# A nanobody against the helical face of a DUF2383 protein

The surface this nanobody covers is built from helices, with methionine, leucine and aromatic side chains among polar and charged neighbors. It belongs to a DUF2383 domain-containing protein from an unclassified Microbacterium, and the sequence may represent one domain.

Target sequence: MNAQPERDPAKQLVTAKMLVAMFEAQLTEYADMSDHDRENTERGQDLTQRLPGLHQGHTHWTQRVKDLEHHITHTTSDTA

Starting nanobody: QVQLQESGGGLVQAGGSLRLSCAASGNTFNIALMGWYRQAPGKERELVASITSQGITIYADSVKGRFTISRDNAKNTVYLQMNSLKPEDTAVYYCAAIELGYDPSTGRYIELTDYWGQGTQVTVSS

The predicted pose of the binder on its target:
Amino acid sequence: MNAQPERDPAKQLVTAKMLVAMFEAQLTEYADMSDHDRENTERGQDLTQRLPGLHQGHTHWTQRVKDLEHHITHTTSDTA
Amino acid sequence: QVQLQESGGGLVQAGGSLRLSCAASGNTFNIALMGWYRQAPGKERELVASITSQGITIYADSVKGRFTISRDNAKNTVYLQMNSLKPEDTAVYYCAAIELGYDPSTGRYIELTDYWGQGTQVTVSS
Repeated sequence: MNAQPERDPAKQLVTAKMLVAMFEAQLTEYADMSDHDRENTERGQDLTQRLPGLHQGHTHWTQRVKDLEHHITHTTSDTA
Repeated sequence: QVQLQESGGGLVQAGGSLRLSCAASGNTFNIALMGWYRQAPGKERELVASITSQGITIYADSVKGRFTISRDNAKNTVYLQMNSLKPEDTAVYYCAAIELGYDPSTGRYIELTDYWGQGTQVTVSS
């Protein structure tokens, strides 16, 4: 079985942070693009089409990072 | 589904170098992250390096300055250049890929699927 859910919160946190960075990079690329390039390049058209999903993905994974950080901290505090 | 094939492991003297490769095949369209993890005997698997499709990298503190991850998106291949190897780098190195599913019915990027290679042994002798 080559695909399985990840259960380690620390590994989940690393993954979530990398996804946030990925979404931020694509949103920044779009923001730095001229309107002309957004409309007239393959990359610009792709980012334009995906923009609502990029925003939703950024929001979702940013919240996931916060939830994972609280979980890890809360679990550590409870055992102290 | 996605298949990962590592290569490039082996036996090397301390101070030496190795270059690992991991080629992804199959339905790779939605692979968001690729990277390397390692597991030494009796230890937990740990992150070594990871890279996004945009080239953003993260490294474990223990390998910073010695290891470099890179990605060829056209070939769906990730590389780990390991320089200045130490005996403590001895481990099985696993390639990993993270698929981030886009659900067109909801417009959400939520579901993750992890893919792992079979692992390649790196042994650093003193």

Residues are numbered sequentially along each chain, without an antibody numbering scheme. All structures and binding changes here are computed, and none is confirmed by measurement. Each candidate is built on and compared with the reference, the best design so far, which is initially the starting nanobody.

## The CDR loops over the target's Ala21, Met22 and Trp61

Binding is examined first for I56E, L100D and I110L, and the prediction is a large loss relative to the reference. In the reference, Ile56 rests on the target's Ala21, Leu100 on its Phe23 and Trp61, and Ile110 on its His60. The candidate cannot be placed reliably. Burying carboxylates against nonpolar surface is costly, a plausible cause.

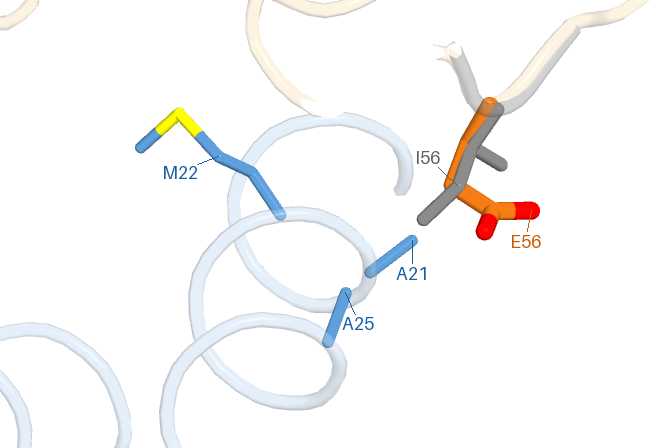
I56E, overlaid on the reference pose, near target Ala21, Met22 and Ala25, with the old side chain gray, the new one orange and target residues blue. In every panel, a dashed line is a polar contact in that particular model; the description keeps to bonds found in a majority of the models.

Next come I56S and Y115T, and the resulting binder is predicted to be looser than the reference. Its position on the target is uncertain. Serine offers less nonpolar surface for covering the target's Ala21, while the binder's Tyr115 only grazes the target's N-terminus, making position 56 the likelier suspect.

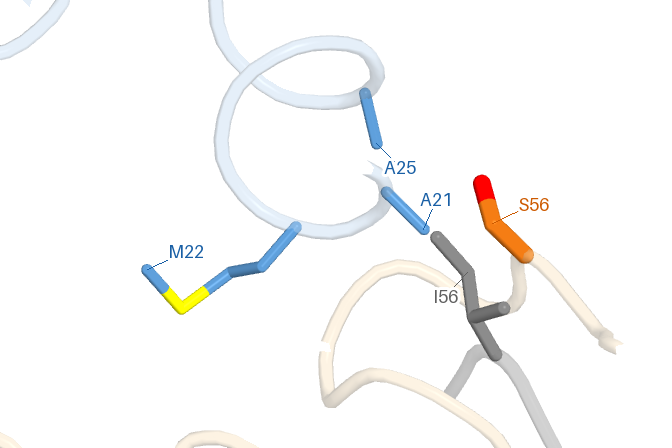
I56S beside target Ala21, Met22 and Ala25.

If you make A32M and L112V, predicted binding goes down. The reference sets Ala32 against the target's Met22 and Leu112 against its Leu19 and Trp61. No dependable pose emerges for the candidate. Methionine may crowd a spot suited to alanine, but the swaps cannot be separated.

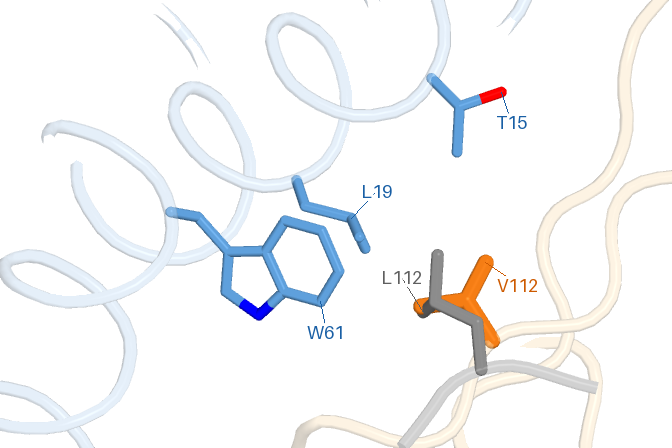
L112V near target Thr15, Leu19 and Trp61.

## CDR1 and the base of CDR3 at the target's Thr15 and Met18

Following L33V and I98V, the binder is expected to bind much more tightly. Leu33 spans the target's Thr15, Met18 and Leu19, whereas Val33 keeps only Met18. Val98 settles against target Thr15, which Ile98 merely brushes.

Elsewhere, binder Leu100 reaches target Leu19, binder Tyr109 hydrogen-bonds to target Arg50, and binder Trp116 meets target Met1. Binder Asp114 is no longer close to the like-charged target Glu6, although binder Thr52 and Gln54 give up contacts with target Met22 and Gln26. The two smaller side chains may together let the nanobody seat better. This candidate becomes the reference.

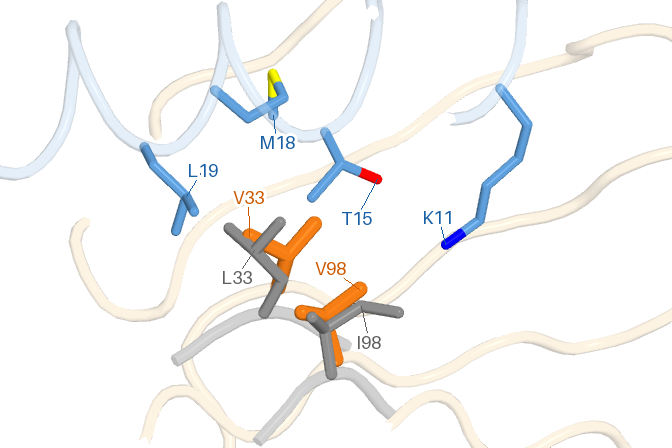
L33V and I98V among target Lys11, Thr15, Met18 and Leu19.

## The CDR2 rim and the outer stretch of CDR3

With Q54R and P104R, the computed result is a large loss relative to the reference. Binder Gln54 skims target Met22 and Gln26. Arg54 forms a salt bridge with target Glu29 but also approaches target Arg43, so repulsion may offset the attraction. Binder position 104 has no steady contact before or after, and Trp116 leaves target Met1.

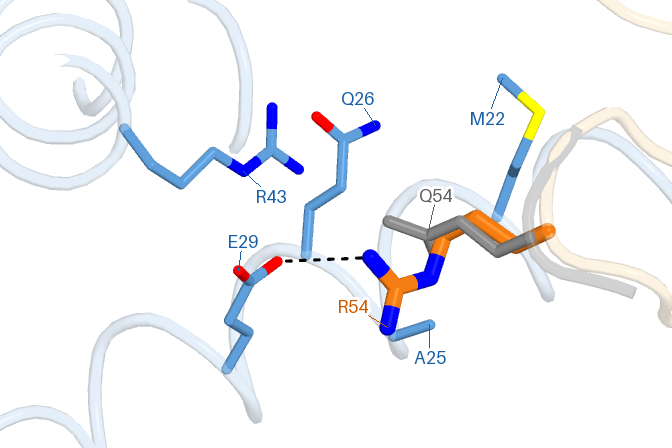
Q54R with target Met22, Gln26, Glu29 and Arg43.

The pair Q54N and I110W gives a much looser predicted binder. Binder Asn54 and Thr52 both gain contact with target Met22. However, Trp110 only grazes target Gly53, Gln56 and Trp61, where Ile110 lies against His60. Binder Tyr109 also loses target Phe23 and its hydrogen bond to Arg50. The bulky indole may displace its neighbor.

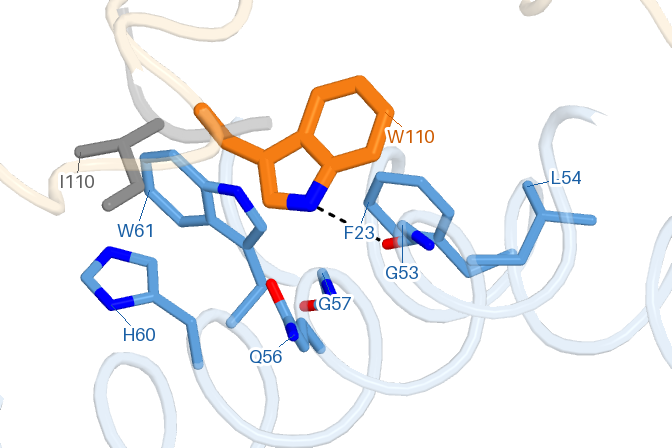
I110W near target Gly53, Gln56, His60 and Trp61.

If you make V33S, Y109F and I110L, modelled binding drops sharply. No reliable pose is found. Serine removes the nonpolar group facing target Met18, phenylalanine lacks the hydroxyl available for bonding to target Arg50, and leucine changes the shape presented to target His60. Any of these could contribute.

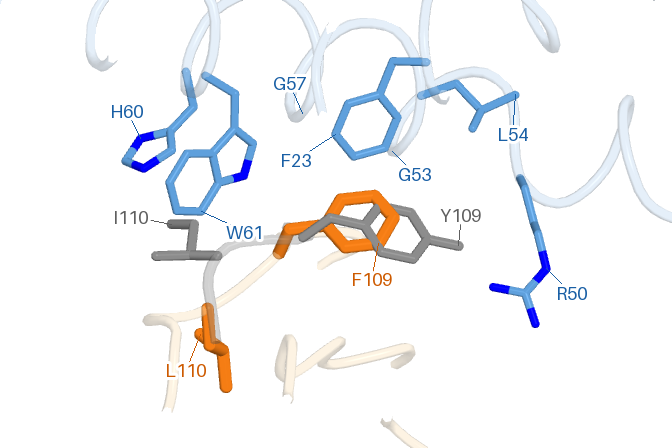
Y109F and I110L near target Phe23, Arg50, His60 and Trp61.

After Q54N and I58V, the binder is expected to hold less tightly. Asn54 again meets target Met22, and Val58 retains the contact of Ile58 with target Met18. Yet binder Tyr109 loses target Phe23, Arg50 and Gly53. Both Asn54 candidates so far disturb this tyrosine, so Trp110 need not explain the earlier disruption.

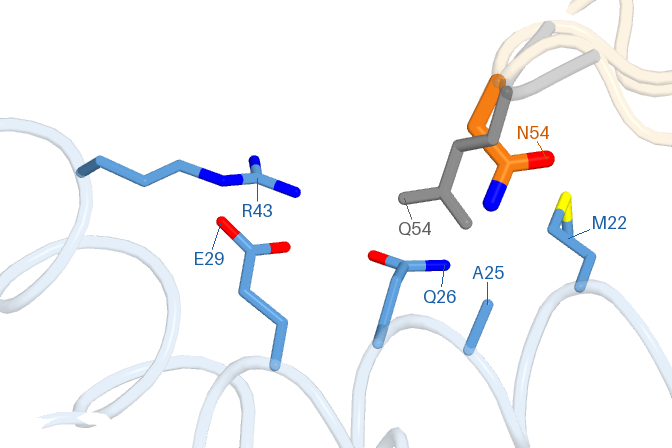
Q54N near target Met22, Gln26, Glu29 and Arg43.

## Side chains facing the target's Ala21, Leu19 and Trp61

For I56W, I110V and L112I, the prediction is a large loss against the reference. Trp56 adds target Met18 to the Ala21 contact, and Val110 keeps target His60. Ile112 retains target Trp61 but loses Leu19, while binder Trp116 leaves target Met1. These modest changes do not explain so large a drop.

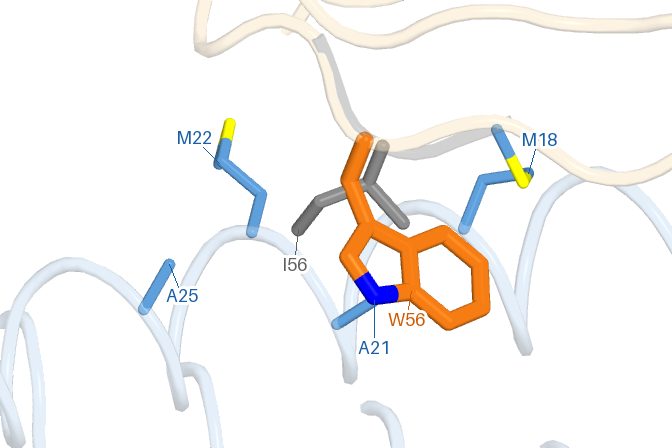
I56W beside target Met18, Ala21, Met22 and Ala25.

The combination P104R, L112P and T113N gives a tighter predicted binder than the reference. Pro112 keeps target Trp61 but gives up the Leu19 contact made by Leu112. Binder positions 104 and 113 have no steady contact before or after.

The rest of CDR3 rearranges: Tyr102 gains target Arg50 and Tyr109 gains target Leu54. Meanwhile, binder Leu100 leaves target Leu19, binder Ile110 leaves target His60, and Tyr109 loses its backbone hydrogen bond to target Trp61. Proline restricts the backbone and may favor this loop shape in a way valine and isoleucine do not, although no swap is isolated. All three carry forward in the new reference.

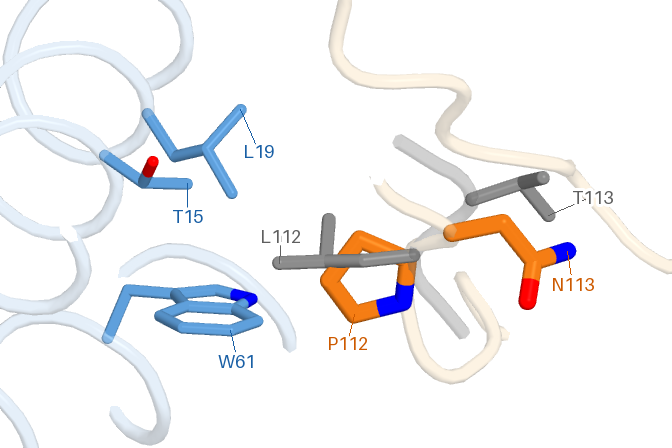
L112P and T113N near target Thr15, Leu19 and Trp61.

## CDR2 along the target's Met18

If you make I51P, T52I and L100G, predicted binding falls steeply. In the reference, Ile51 brushes target Met18, Thr52 rests against it, and Leu100 meets target Phe23. The candidate has no trustworthy placement. Proline may distort the strand leading into CDR2, and glycine leaves no side chain to cover the target's aromatic ring.

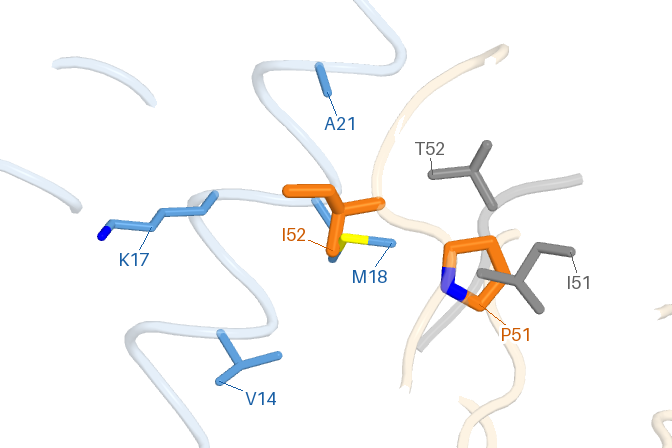
I51P and T52I, overlaid on the reference pose, near target Val14, Lys17, Met18 and Ala21.

Following N30S and I58N, the binder is predicted to bind less tightly. Binder position 30 makes no steady contact either way. Asn58 meets target Ala21 in place of the Met18 that Ile58 covers, and the nanobody shifts. Binder Ser50 and Thr52 also leave Met18, while the framework finds new contacts at target Ala10, Val14 and Lys17. A polar amide seems a poor partner for that methionine.

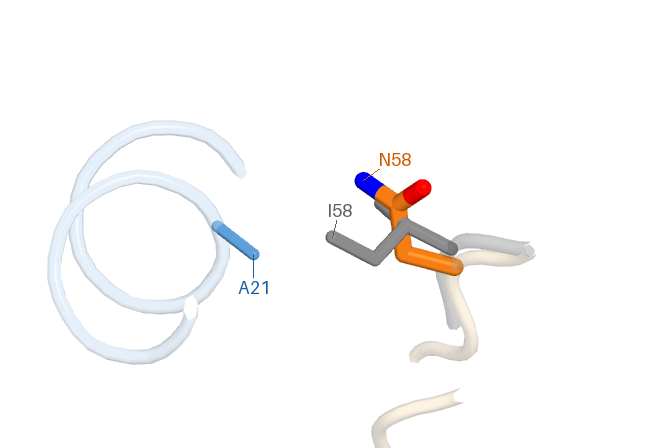
I58N near target Ala21, with the reference binder overlaid on the new pose.

## CDR3 at the target's Lys11, Phe23 and Arg50

Binding is next examined for Y102E and D114A, and the computed result is a large loss. The reference lays Tyr102 against target Arg50 and pairs Asp114 with target Lys11 in a salt bridge. The candidate's pose is unresolved. Alanine cannot form that bridge, and glutamate, though complementary to arginine in charge, lacks tyrosine's flat packing surface.

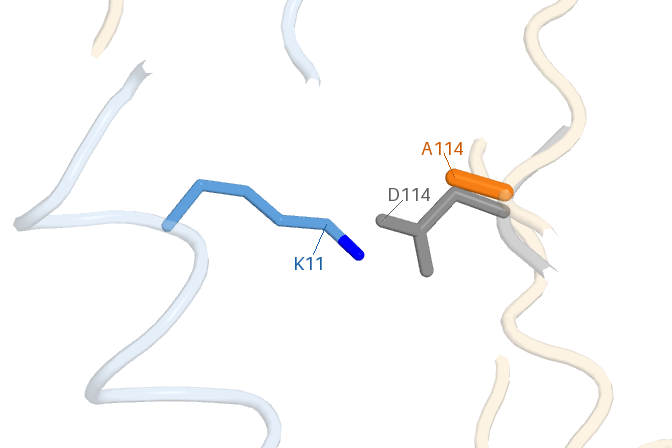
D114A, overlaid on the reference pose, beside target Lys11.

The swaps I58M, R108S and Y109L yield a much looser predicted binder. Met58 keeps target Met18, but Ser108 loses the contact of Arg108 with target Gln56. Tyr109 fits against target Phe23, Gly53 and Leu54, hydrogen-bonding to Arg50 and, through the backbone, Gln56. Leu109 only skims target Phe23, His60 and Trp61. The pose shifts and binder Tyr102 leaves Arg50, suggesting that hydrophobicity alone is insufficient here.

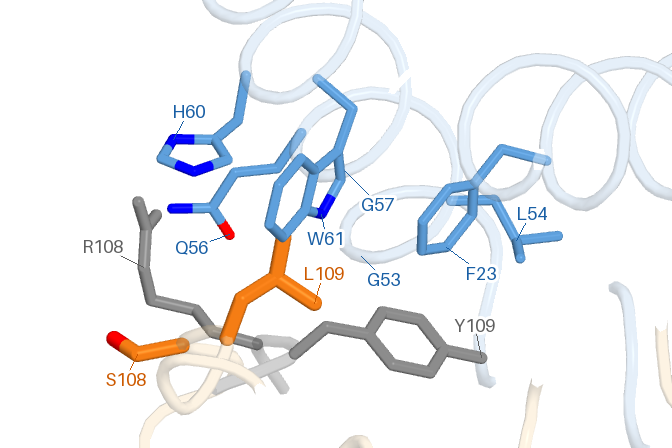
R108S and Y109L near target Phe23, Gly53, Leu54, Gln56, His60 and Trp61.

If you make T52Y, V98A and L100R, expected binding goes down sharply. The original side chains touch target Met18, Thr15 and Phe23, respectively, and the candidate cannot be positioned with confidence. Tyrosine may be too bulky, alanine too short, and arginine too polar for these sites.

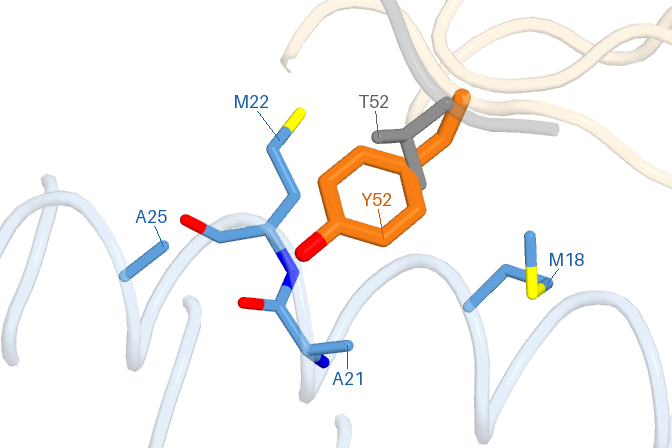
T52Y, overlaid on the reference pose, near target Met18, Ala21, Met22 and Ala25.

## The CDR2 face and the binder's Tyr109

With Q54N, I58N and E111D, the binder is predicted to bind less tightly. Binder position 54 trades faint contacts around target Met22 for faint ones with Glu29 and Arg43. Asp111 loses the light touch of Glu111 on target His60 and Trp61. Asn58 again moves from target Met18 to Ala21, with a similar framework shift. That repetition points toward I58N as the cause.

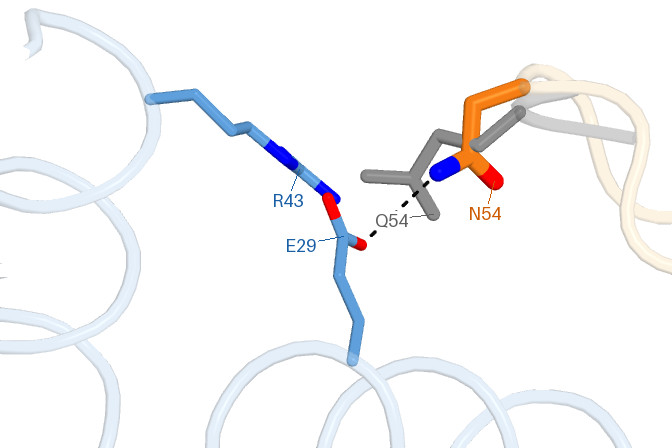
Q54N near target Glu29 and Arg43, with the reference binder overlaid on the new pose.

For S50T and Y109Q, the prediction is a large loss relative to the reference. No convincing pose is obtained. Threonine adds a methyl group where Ser50 already meets target Met18. Glutamine can form hydrogen bonds but lacks the ring that Tyr109 sets against target Phe23, Gly53 and Leu54.

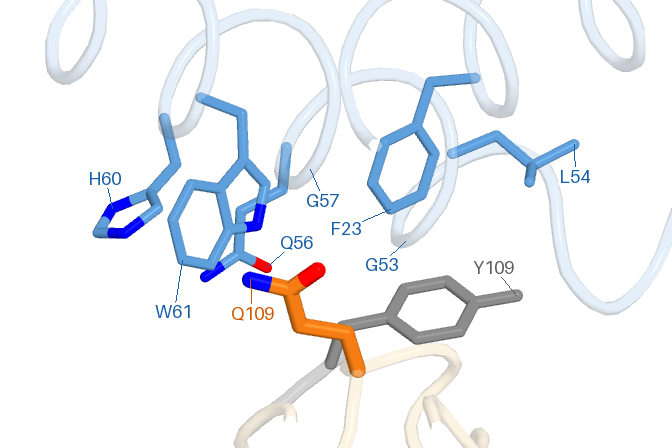
Y109Q near target Phe23, Gly53, Leu54 and Gln56.

Evaluating T52M and I56F gives a much looser modelled binder. Its placement is again uncertain. Both swaps put larger side chains where compact, branched ones meet target Met18 and Ala21, so crowding against the helix is a reasonable inference.

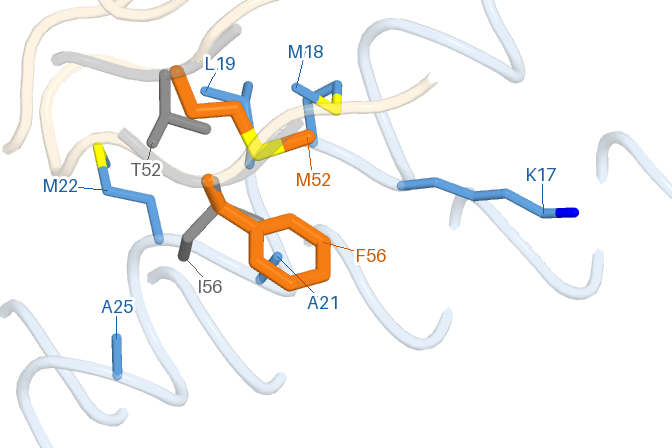
T52M and I56F, overlaid on the reference pose, near target Met18, Ala21, Met22 and Ala25.

If you make I56L, I58V and R108P, predicted binding drops steeply. The candidate has no dependable pose. The first two swaps subtly reshape the surface facing target Ala21 and Met18. Proline removes the long side chain lying against target Gln56 and may bend the backbone beside binder Tyr109.

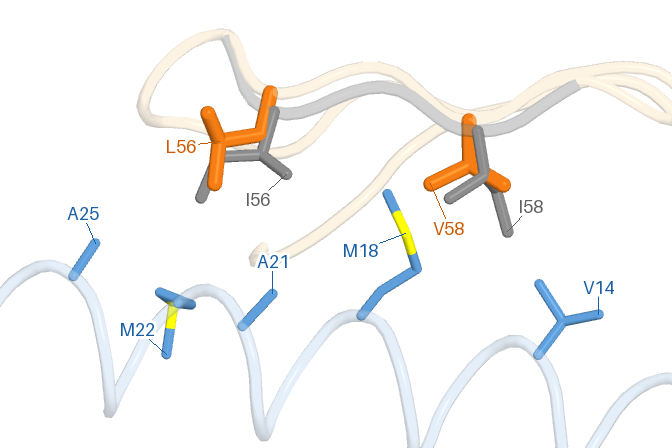
I56L and I58V, overlaid on the reference pose, near target Val14, Met18, Ala21 and Met22.

## What the target wants from a binder

The best design overall carries L33V, I98V, P104R, L112P and T113N. It is predicted to bind much more tightly than the starting nanobody, with a confidently modelled interface.

Final sequence: QVQLQESGGGLVQAGGSLRLSCAASGNTFNIAVMGWYRQAPGKERELVASITSQGITIYADSVKGRFTISRDNAKNTVYLQMNSLKPEDTAVYYCAAVELGYDRSTGRYIEPNDYWGQGTQVTVSS

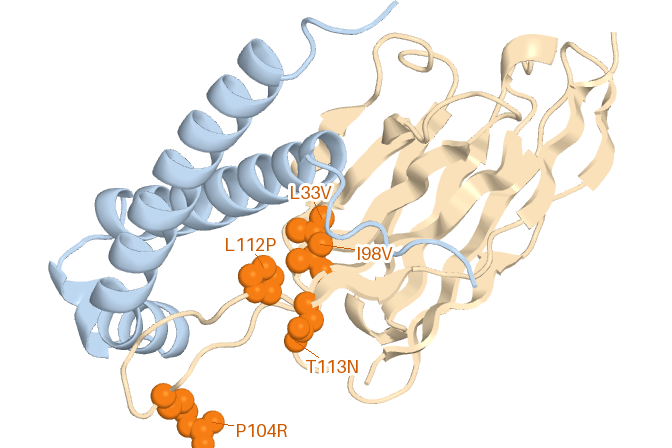
The final complex, with the target pale blue, the binder pale orange and side chains that differ from the start shown as orange spheres.

Along the helix bearing target Met18, the predictions favor compact side chains. Binder Val33, Ser50, Thr52 and Ile58 surround that methionine, while Val98, Ile56 and Ala32 meet target Thr15, Ala21 and Met22, respectively. Binder Leu47 covers target Val14. The target's Lys11 takes an acidic partner, Asp114, with the binder's aromatic Tyr37 and Trp116 alongside.

In CDR3, the predictions favor a tyrosine at 109, supplying both a ring for target Phe23, Gly53 and Leu54 and a hydrogen bond to Arg50. Around it, binder Leu100 covers Phe23, Tyr102 lies against Arg50, and Arg108 and Pro112 meet target Gln56 and Trp61. Binder Gly107 adds a backbone hydrogen bond to target Gly53.

The predictions disfavor charge or a missing side chain at binder position 100, a polar residue at 58, extra bulk at 52, and replacing Ile56 or Tyr109. Because every candidate combines swaps, these preferences remain inferences. They also caution against chasing a single new contact, since an added salt bridge or a larger hydrophobic group can accompany weaker predicted binding.